Scientist: The target is an alanine racemase N-terminal domain-containing protein from an Actinomycetes bacterium: MLIEVDFTGARSGVPPERAPATADLVTALEGVRLRGLMTIPPRTPTPEEARPWFVGLRELRDRIRRTYPDVLELSMGMSLDYEVAIEEGATMVRIGTALFGPRAATGTRERPAP

The starting minibinder is: MSEEERERRLMERIVEEEEGGEEGTLLFLVQREIPNAPGEPPTTQVYVFRIRRGRIEEEVSDEEVDREVEEIASRVYRLFERRVERERRARQ

The predicted pose of the binder on its target:
């Protein structure tokens, strides 16, 4: 099981300040293993703008691990921000297909990333 | 169900079906949609990969991996290995 954390107050998940208490409740349940945390933040104009949420989730996991050392997973990062999420310690990412990206069948040139 | 809820449910199922994460691993999912006839929903292909000990292992897939999925997986692999090396140096 993963605890979903909502940093914005407007989406699915527990607020970050409630995550430690939620971990206590989940770990007391029979037949349930708490494996980690998850966040699905809002889409941002650039991938870098998602970085603070990924950092926040990692730090929250690290805090919870002081009590529950088996809470390892960070499920964070999707099609546009997975590279940033990986840099910040994601253990699980979900990537949509690049078949429909800027290079697909449009003839449009992309500038190389620095 | 929103796309975000669908993604959350899929990732949670993958976590529950896969054995637990070990330090120095990354699980990543590549999702691909193939258009069908007009008026029909697209077919979704899902590739699940796990990187362990400097290797990429395909965990769950019913489909042959194409070039574009291979390119995505290679990019993920390089990013993860860079992170693992950075973390290893920080512990020394």
């Amino acid at each position: 099981m993963l605890i979903e954390v909502d940093f914005t107050g407007a989406r699915s998940g527990v607020p970050p300040e409630r995550a430690p208490a939620t971990a206590d409740l989940v770990t007391a349940l029979e037949g349930v293993r708490l494996r980690g945390l998850m966040t699905i933040p809002p889409r941002t104009p650039t991938p870098e703008e998602a970085r603070p949420w990924f950092v926040g989730l990692r730090e929250l996991r690290d805090r919870i691990r002081r009590t529950y050392p088996d809470v390892l997973e960070l499920s964070m990062g999707m099609s546009l921000d997975y590279e940033v999420a990986i840099e910040e310690g994601a253990t699980m990412v979900r990537i949509g297909t690049a078949l429909f990206g800027p290079r697909a069948a449009t003839g449009t040139r992309e500038r190389p990333a620095p | 169900m929103s796309e975000e809820e669908r993604e959350r449910r899929l990732m949670e199922r993958i976590v529950e079906e896969e054995e637990g994460g070990e330090e120095g691993t990354l699980l990543f999912l590549v999702q691909r949609e193939i258009p069908n006839a007009p008026g029909e929903p697209p077919t979704t292909q899902v590739y699940v990969f796990r990187i362990r000990r400097g290797r990429i292992e395909e965990e769950v897939s019913d489909e042959e991996v194409d070039r574009e999925v291979e390119e995505i997986a290679s990019r993920v692999y390089r990013l993860f290995e860079r992170r693992v090396e950075r973390e290893r140096r920080a512990r020394q």

Colleague: All structures and binding effects discussed here are computed, not measured.

Scientist: The binder's Glu16 only grazes target Arg35. What does swapping glutamate 16 to alanine do?

Colleague: Predicted binding is reduced. Alanine grazes the same arginine, and binder Arg75 gains a hydrogen bond to target Tyr82, so the contacts don't explain the loss. The parent sequence, our best so far, changes only when a variant improves on it.

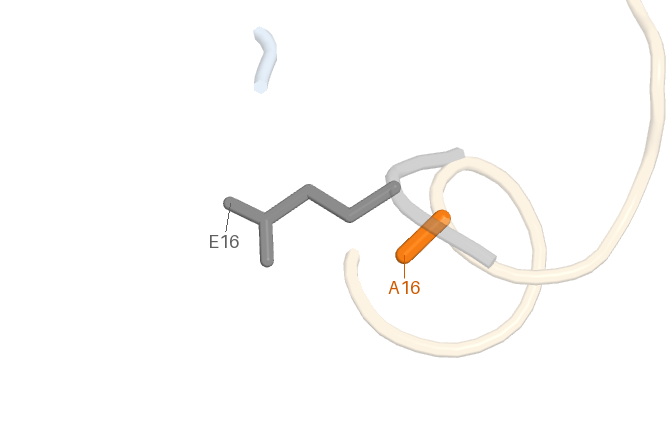
Glutamate 16 to alanine, old side chain gray and new orange; target residues, otherwise blue, are too distant to appear. In every panel, a dashed line is a polar contact in that particular model; the description keeps to bonds found in a majority of the models.

Scientist: And valine 30 to methionine, in the binder's first strand? The valine brushes target Ile95.

Colleague: The modelled interaction gets much weaker, and no reliable pose emerges. Perhaps this strand needs a compact, beta-branched side chain, whereas methionine is long and flexible.

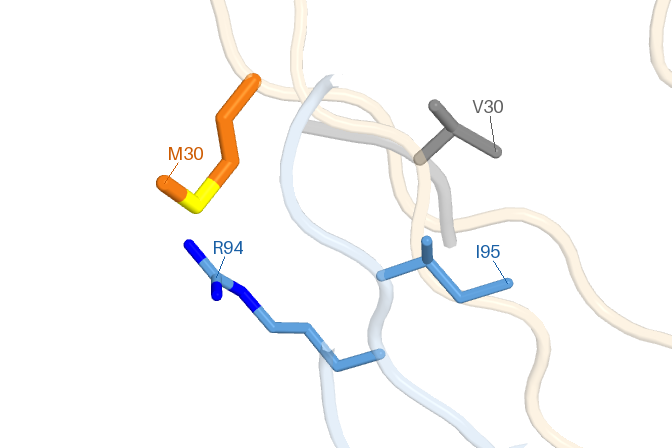
Valine 30 to methionine, overlaid on the parent pose beside target Arg94 and Ile95.

Scientist: In the binder's second helix, Arg83 hydrogen-bonds to the target backbone at Ile86 and Ala90 and rests against Gly89. What about arginine 83 to tyrosine?

Colleague: That is predicted to destabilize the complex. Tyrosine lies against target Glu87 and Gly89 but makes neither hydrogen bond. Its ring probably cannot replace arginine's several donors to backbone carbonyls.

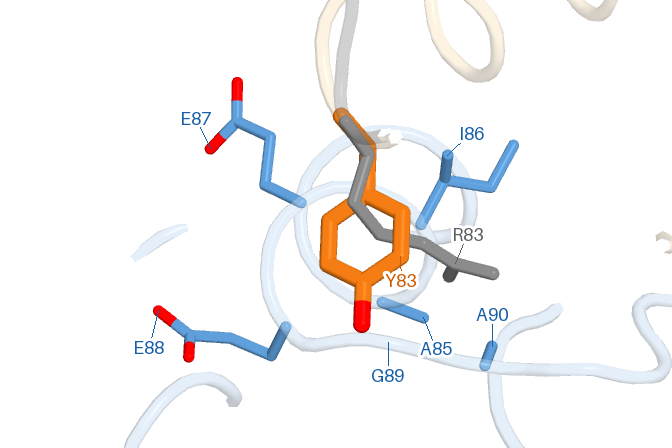
Arginine 83 to tyrosine, with target Ala85 through Ala90.

Scientist: How does glutamate 12 to valine fare? That glutamate, in the binder's first helix, lightly touches target Met38.

Colleague: Predicted binding falls sharply, with no dependable placement of the binder. So faint a contact hardly explains this, though valine's poor fit in helices may contribute.

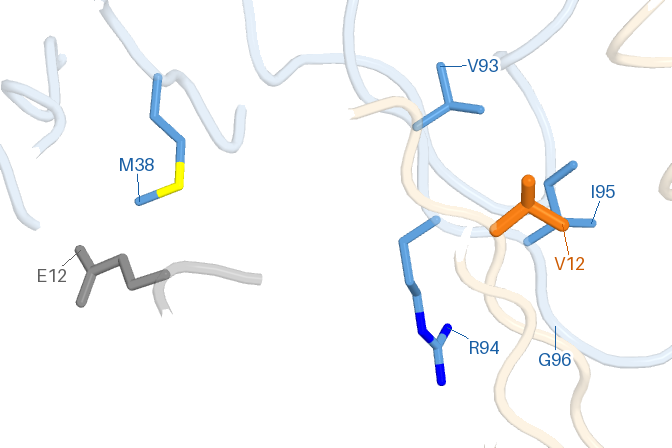
Glutamate 12 to valine, overlaid on the parent pose near target Met38 and Val93 through Gly96.

Scientist: Leu26, in the binder's strand, nestles against target Ile86 and Thr91. What happens with leucine 26 to lysine?

Colleague: The modelled interaction becomes far weaker. There is no trustworthy pose to inspect, but putting a charge against this largely nonpolar patch is probably costly.

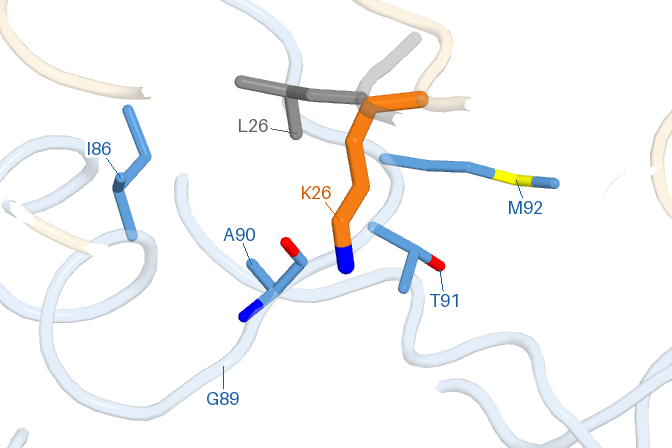
Leucine 26 to lysine, overlaid on the parent pose near target Ile86, Thr91 and Met92.

Scientist: And isoleucine 72 to alanine, where the binder's second helix meets target Ile95?

Colleague: Predicted binding is reduced. The pose shifts, alanine contacts target Phe100 instead, and binder Arg75 loses its salt bridge to target Glu83. A methyl group seems too small to fill the isoleucine's space.

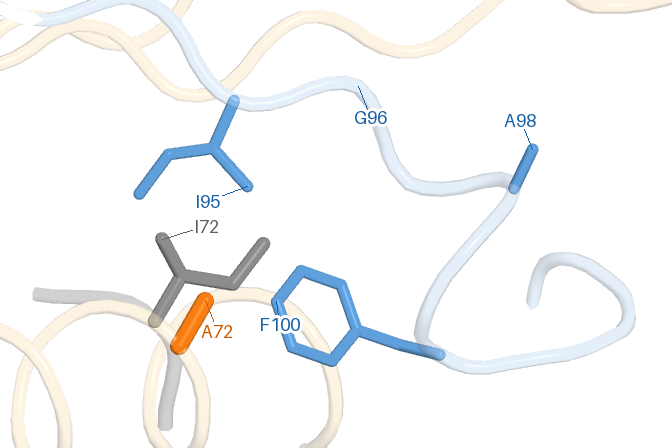
Isoleucine 72 to alanine, with target Ile95, Gly96, Ala98 and Phe100.

Scientist: Returning to binder Arg83 and its bonds to the target backbone at Ile86 and Ala90, what about arginine 83 to glutamine?

Colleague: The modelled interaction gets weaker. In a shifted pose, glutamine touches target Ile86 and Glu87 and bonds to the latter's backbone. Binder Arg86 loses its own bond there, and binder Arg75 its salt bridge. Glutamine may lack the reach to preserve the original arrangement.

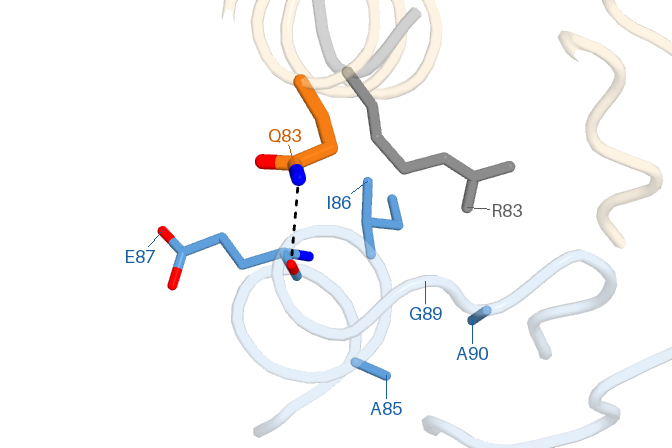
Arginine 83 to glutamine, near target Ile86, Glu87, Gly89 and Ala90.

Scientist: And arginine 83 to alanine, at those same backbone contacts?

Colleague: Predicted binding drops here too, and the pose is uncertain. Alanine's side chain cannot donate hydrogen bonds, which fits the idea that this position needs both arginine's length and its donors.

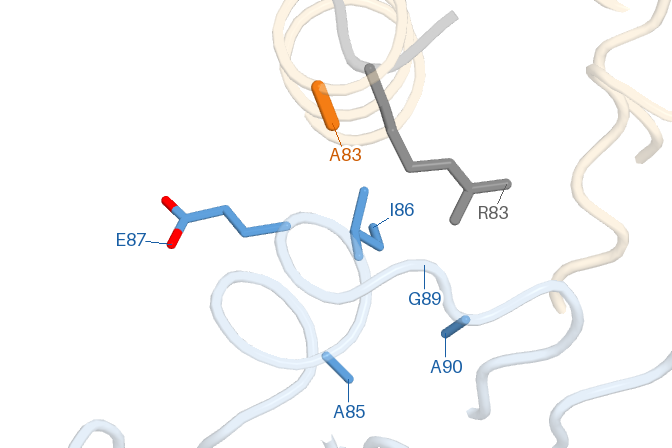
Arginine 83 to alanine, near target Ile86, Glu87, Gly89 and Ala90.

Scientist: What does valine 30 to isoleucine do, where the binder's strand skims target Ile95?

Colleague: Predicted binding is improved, and this variant becomes the parent sequence. Isoleucine still only skims that residue, while binder Glu4 and Arg8 lose contact with target Ile40, so the contacts don't explain the gain. Unlike methionine, isoleucine adds bulk while keeping beta-branching, which may suit the strand.

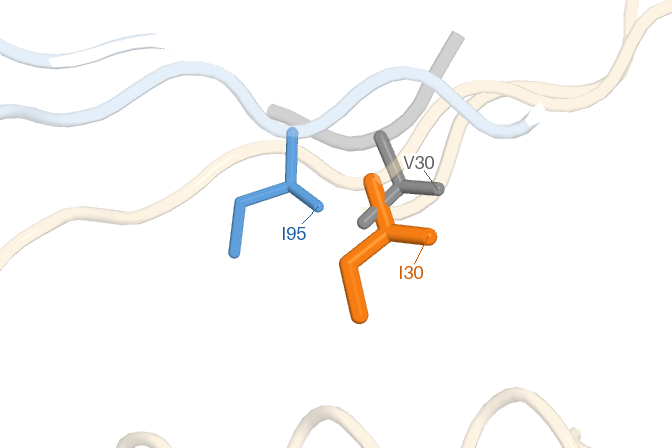
Valine 30 to isoleucine, beside target Ile95.

Scientist: Nearby, binder Phe28 makes only glancing contact with target Val93. What about phenylalanine 28 to isoleucine?

Colleague: That is predicted to destabilize the complex greatly. Isoleucine actually packs against the valine, so this contact offers no explanation. The aromatic ring might support the binder's own fold.

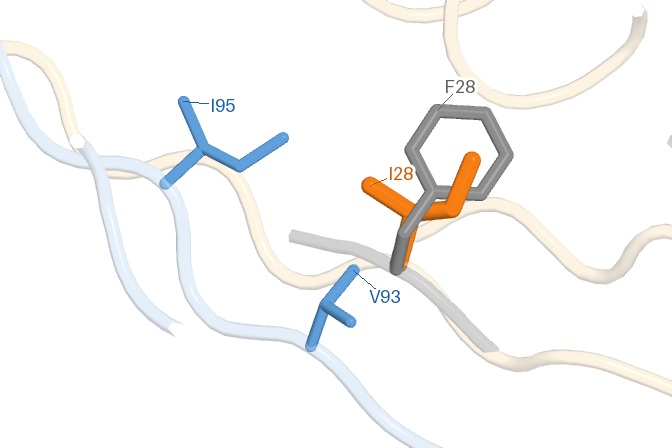
Phenylalanine 28 to isoleucine, with target Val93 and Ile95.

Scientist: And phenylalanine 80 to methionine? That ring, on the binder's second helix, just reaches target Ile86.

Colleague: Predicted binding is essentially unchanged, so the swap isn't kept. Methionine makes the same marginal contact, suggesting that either hydrophobic side chain will serve.

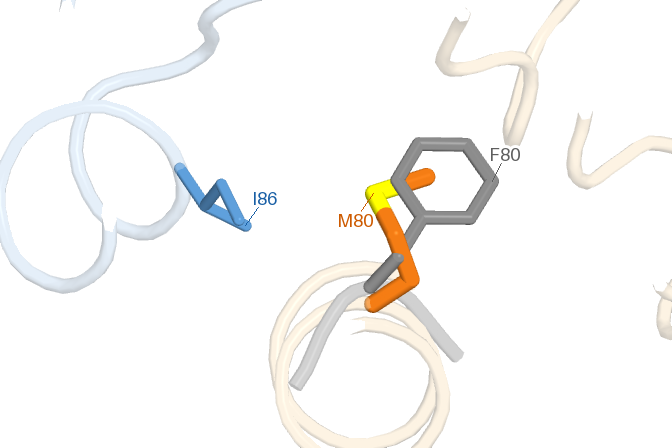
Phenylalanine 80 to methionine, beside target Ile86.

Scientist: Binder Leu79 sits against target Glu83 and Ile86. How does leucine 79 to isoleucine compare?

Colleague: The modelled interaction is about as strong, and the parent sequence stays. Isoleucine keeps both contacts, and binder Phe80 settles against target Ile86. Size and hydrophobicity may matter more than branching here.

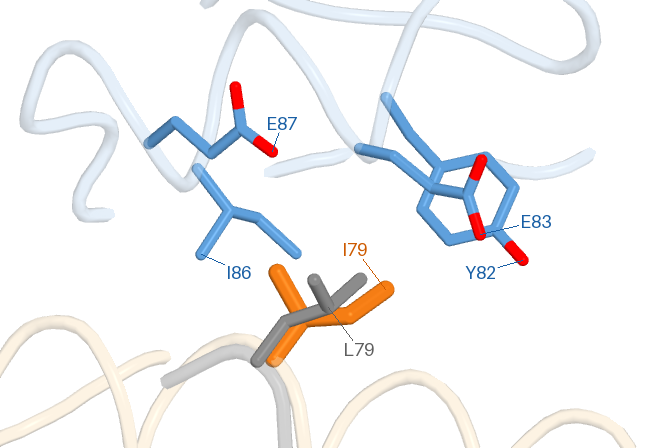
Leucine 79 to isoleucine, with target Tyr82, Glu83, Ile86 and Glu87.

Scientist: What about isoleucine 72 to asparagine, at the binder's contact with target Ile95?

Colleague: Predicted binding is greatly reduced. Like alanine, asparagine contacts target Phe100 instead. Its amide probably gives up water without finding hydrogen-bond partners in these nonpolar surroundings.

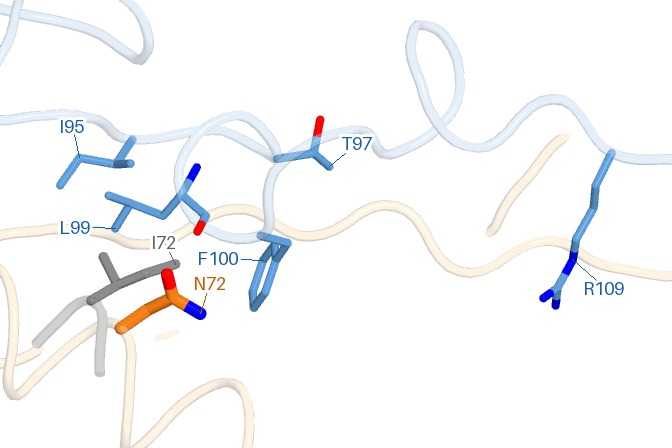
Isoleucine 72 to asparagine, near target Ile95, Thr97, Leu99 and Phe100.

Scientist: In the binder's first helix, Met11 leans on target Met92. What follows from methionine 11 to leucine?

Colleague: The modelled interaction gets stronger, so the swap joins Ile30 in the parent sequence. Leucine only brushes target Met92 and Val93, but binder Glu4 now meets target Arg94, binder Arg8 regains target Ile40, and binder Glu19 gains a backbone hydrogen bond with target Arg33. Leucine may help the whole helix seat better.

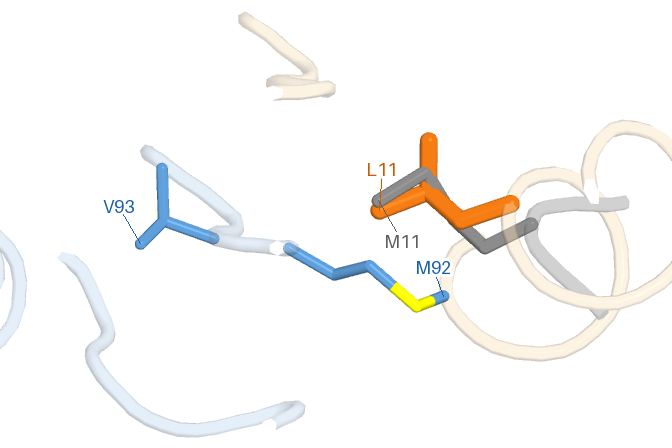
Methionine 11 to leucine, with target Met92 and Val93.

Scientist: Binder Ile72 now touches both Ile95 and Phe100 on the target. And isoleucine 72 to leucine?

Colleague: Predicted binding holds about level, and isoleucine stays. Leucine contacts target Leu99 and Phe100. Taken with alanine and asparagine, this suggests a need for hydrophobic bulk, with some freedom in shape.

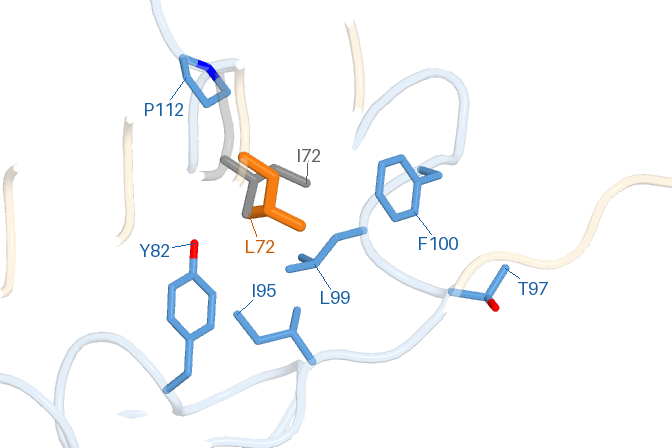
Isoleucine 72 to leucine, near target Tyr82, Ile95, Leu99 and Phe100.

Scientist: Binder Leu29 pairs its backbone with target Val93 and Ile95 and lies along Arg94. What does leucine 29 to glutamate do?

Colleague: It is predicted to destabilize the complex severely. Glutamate keeps the backbone bonds and forms a salt bridge with target Arg94, but binder Glu7 loses its bridge to that arginine, and binder Glu4 its contact. Trading one bridge for another probably cannot repay the lost nonpolar packing.

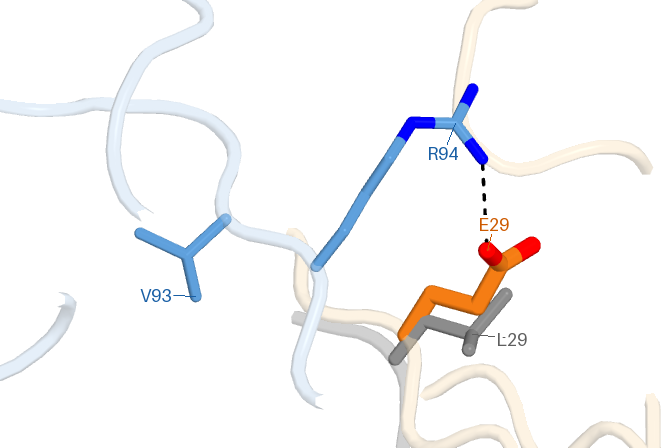
Leucine 29 to glutamate, with target Val93 and Arg94.

Scientist: And valine 69 to alanine, where the binder's second helix rests on target Phe100?

Colleague: The modelled interaction is much weaker. Alanine has no consistent target contact, the pose shifts, and the first helix rearranges its contacts. Valine's hold on that ring likely helps position the binder.

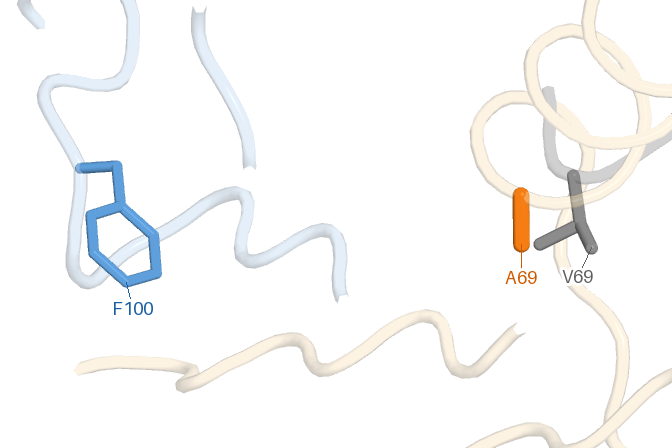
Valine 69 to alanine, beside target Phe100.

Scientist: In the binder's strand, Gln31 pairs its backbone with target Ile95 and Thr97. What about glutamine 31 to serine?

Colleague: That is predicted to stabilize the complex, and it enters the parent sequence. Serine keeps both backbone bonds. Binder Arg8 and Leu11 now pack against target Arg94, while binder Glu4 and Glu7 lose their contact and salt bridge there. The smaller side chain may leave room for this repacking.

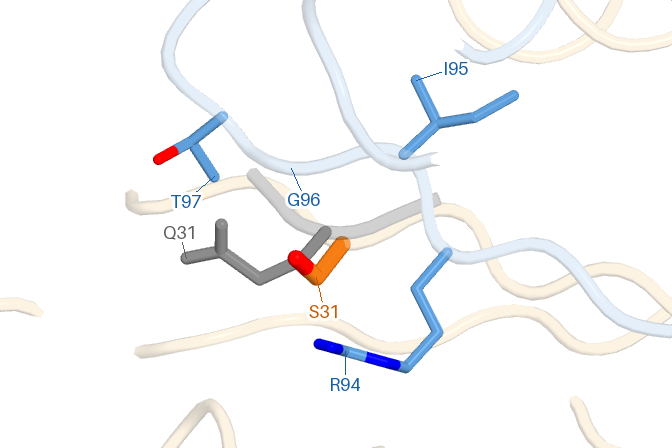
Glutamine 31 to serine, with target Arg94 through Thr97.

Scientist: How about leucine 26 to tyrosine, at the binder's contact with target Ile86 and Thr91?

Colleague: Predicted binding falls steeply, so leucine stays. The binder adopts a different pose, with tyrosine against target Ala98. Considering lysine too, the original site seems to suit a nonpolar side chain of moderate size.

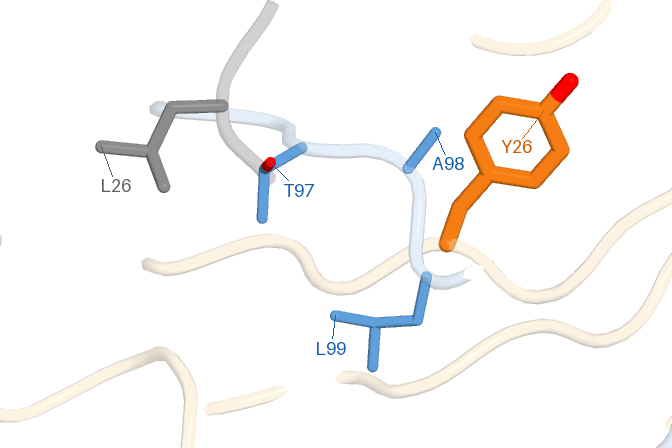
Leucine 26 to tyrosine, with the parent binder overlaid on the new pose near target Thr97, Ala98 and Leu99.

Scientist: Which design comes out best overall?

Colleague: The one combining valine 30 to isoleucine, methionine 11 to leucine and glutamine 31 to serine. Its predicted binding is greatly improved over the start, and its interface is confidently modelled. Its sequence is: MSEEERERRLLERIVEEEEGGEEGTLLFLISREIPNAPGEPPTTQVYVFRIRRGRIEEEVSDEEVDREVEEIASRVYRLFERRVERERRARQ

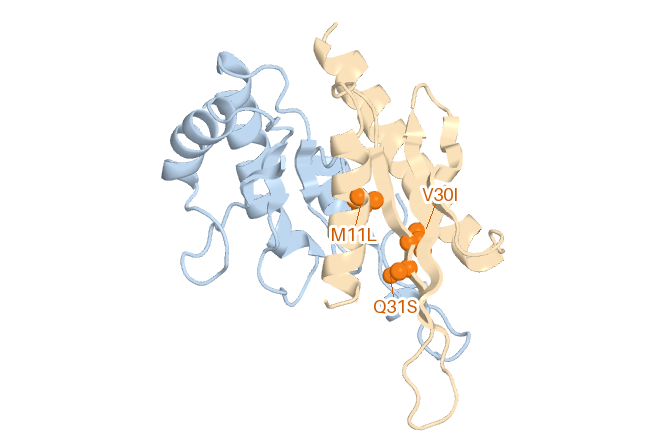
The final complex, target pale blue and binder pale orange, with side chains that differ from the start as orange spheres.

Scientist: So what does this target want from a binder?

Colleague: The predictions favor a binder strand whose residues 27, 29 and 31 pair their backbones with the target from Thr91 to Thr97. Along that strand they prefer leucine at 26 and 29, phenylalanine at 28, beta-branched isoleucine at 30 and a small serine at 31. In the first helix they favor Leu11, which joins binder Arg8 and Leu29 against target Arg94.

On the binder's second helix, they favor hydrophobic bulk at 69 and 72 against target Phe100, an aliphatic residue at 79 against target Ile86, and arginine at 83 to reach the target backbone.

Conservative swaps at binder positions 72, 79 and 80 appear tolerated. The predictions argue against charge at 26 or 29, tyrosine at 26, methionine at 30, shrinking 69 or 72, and making 72 polar. Even binder Glu12 and Glu16 are preferred to their nonpolar replacements, so a faint contact does not mean a position is free to change.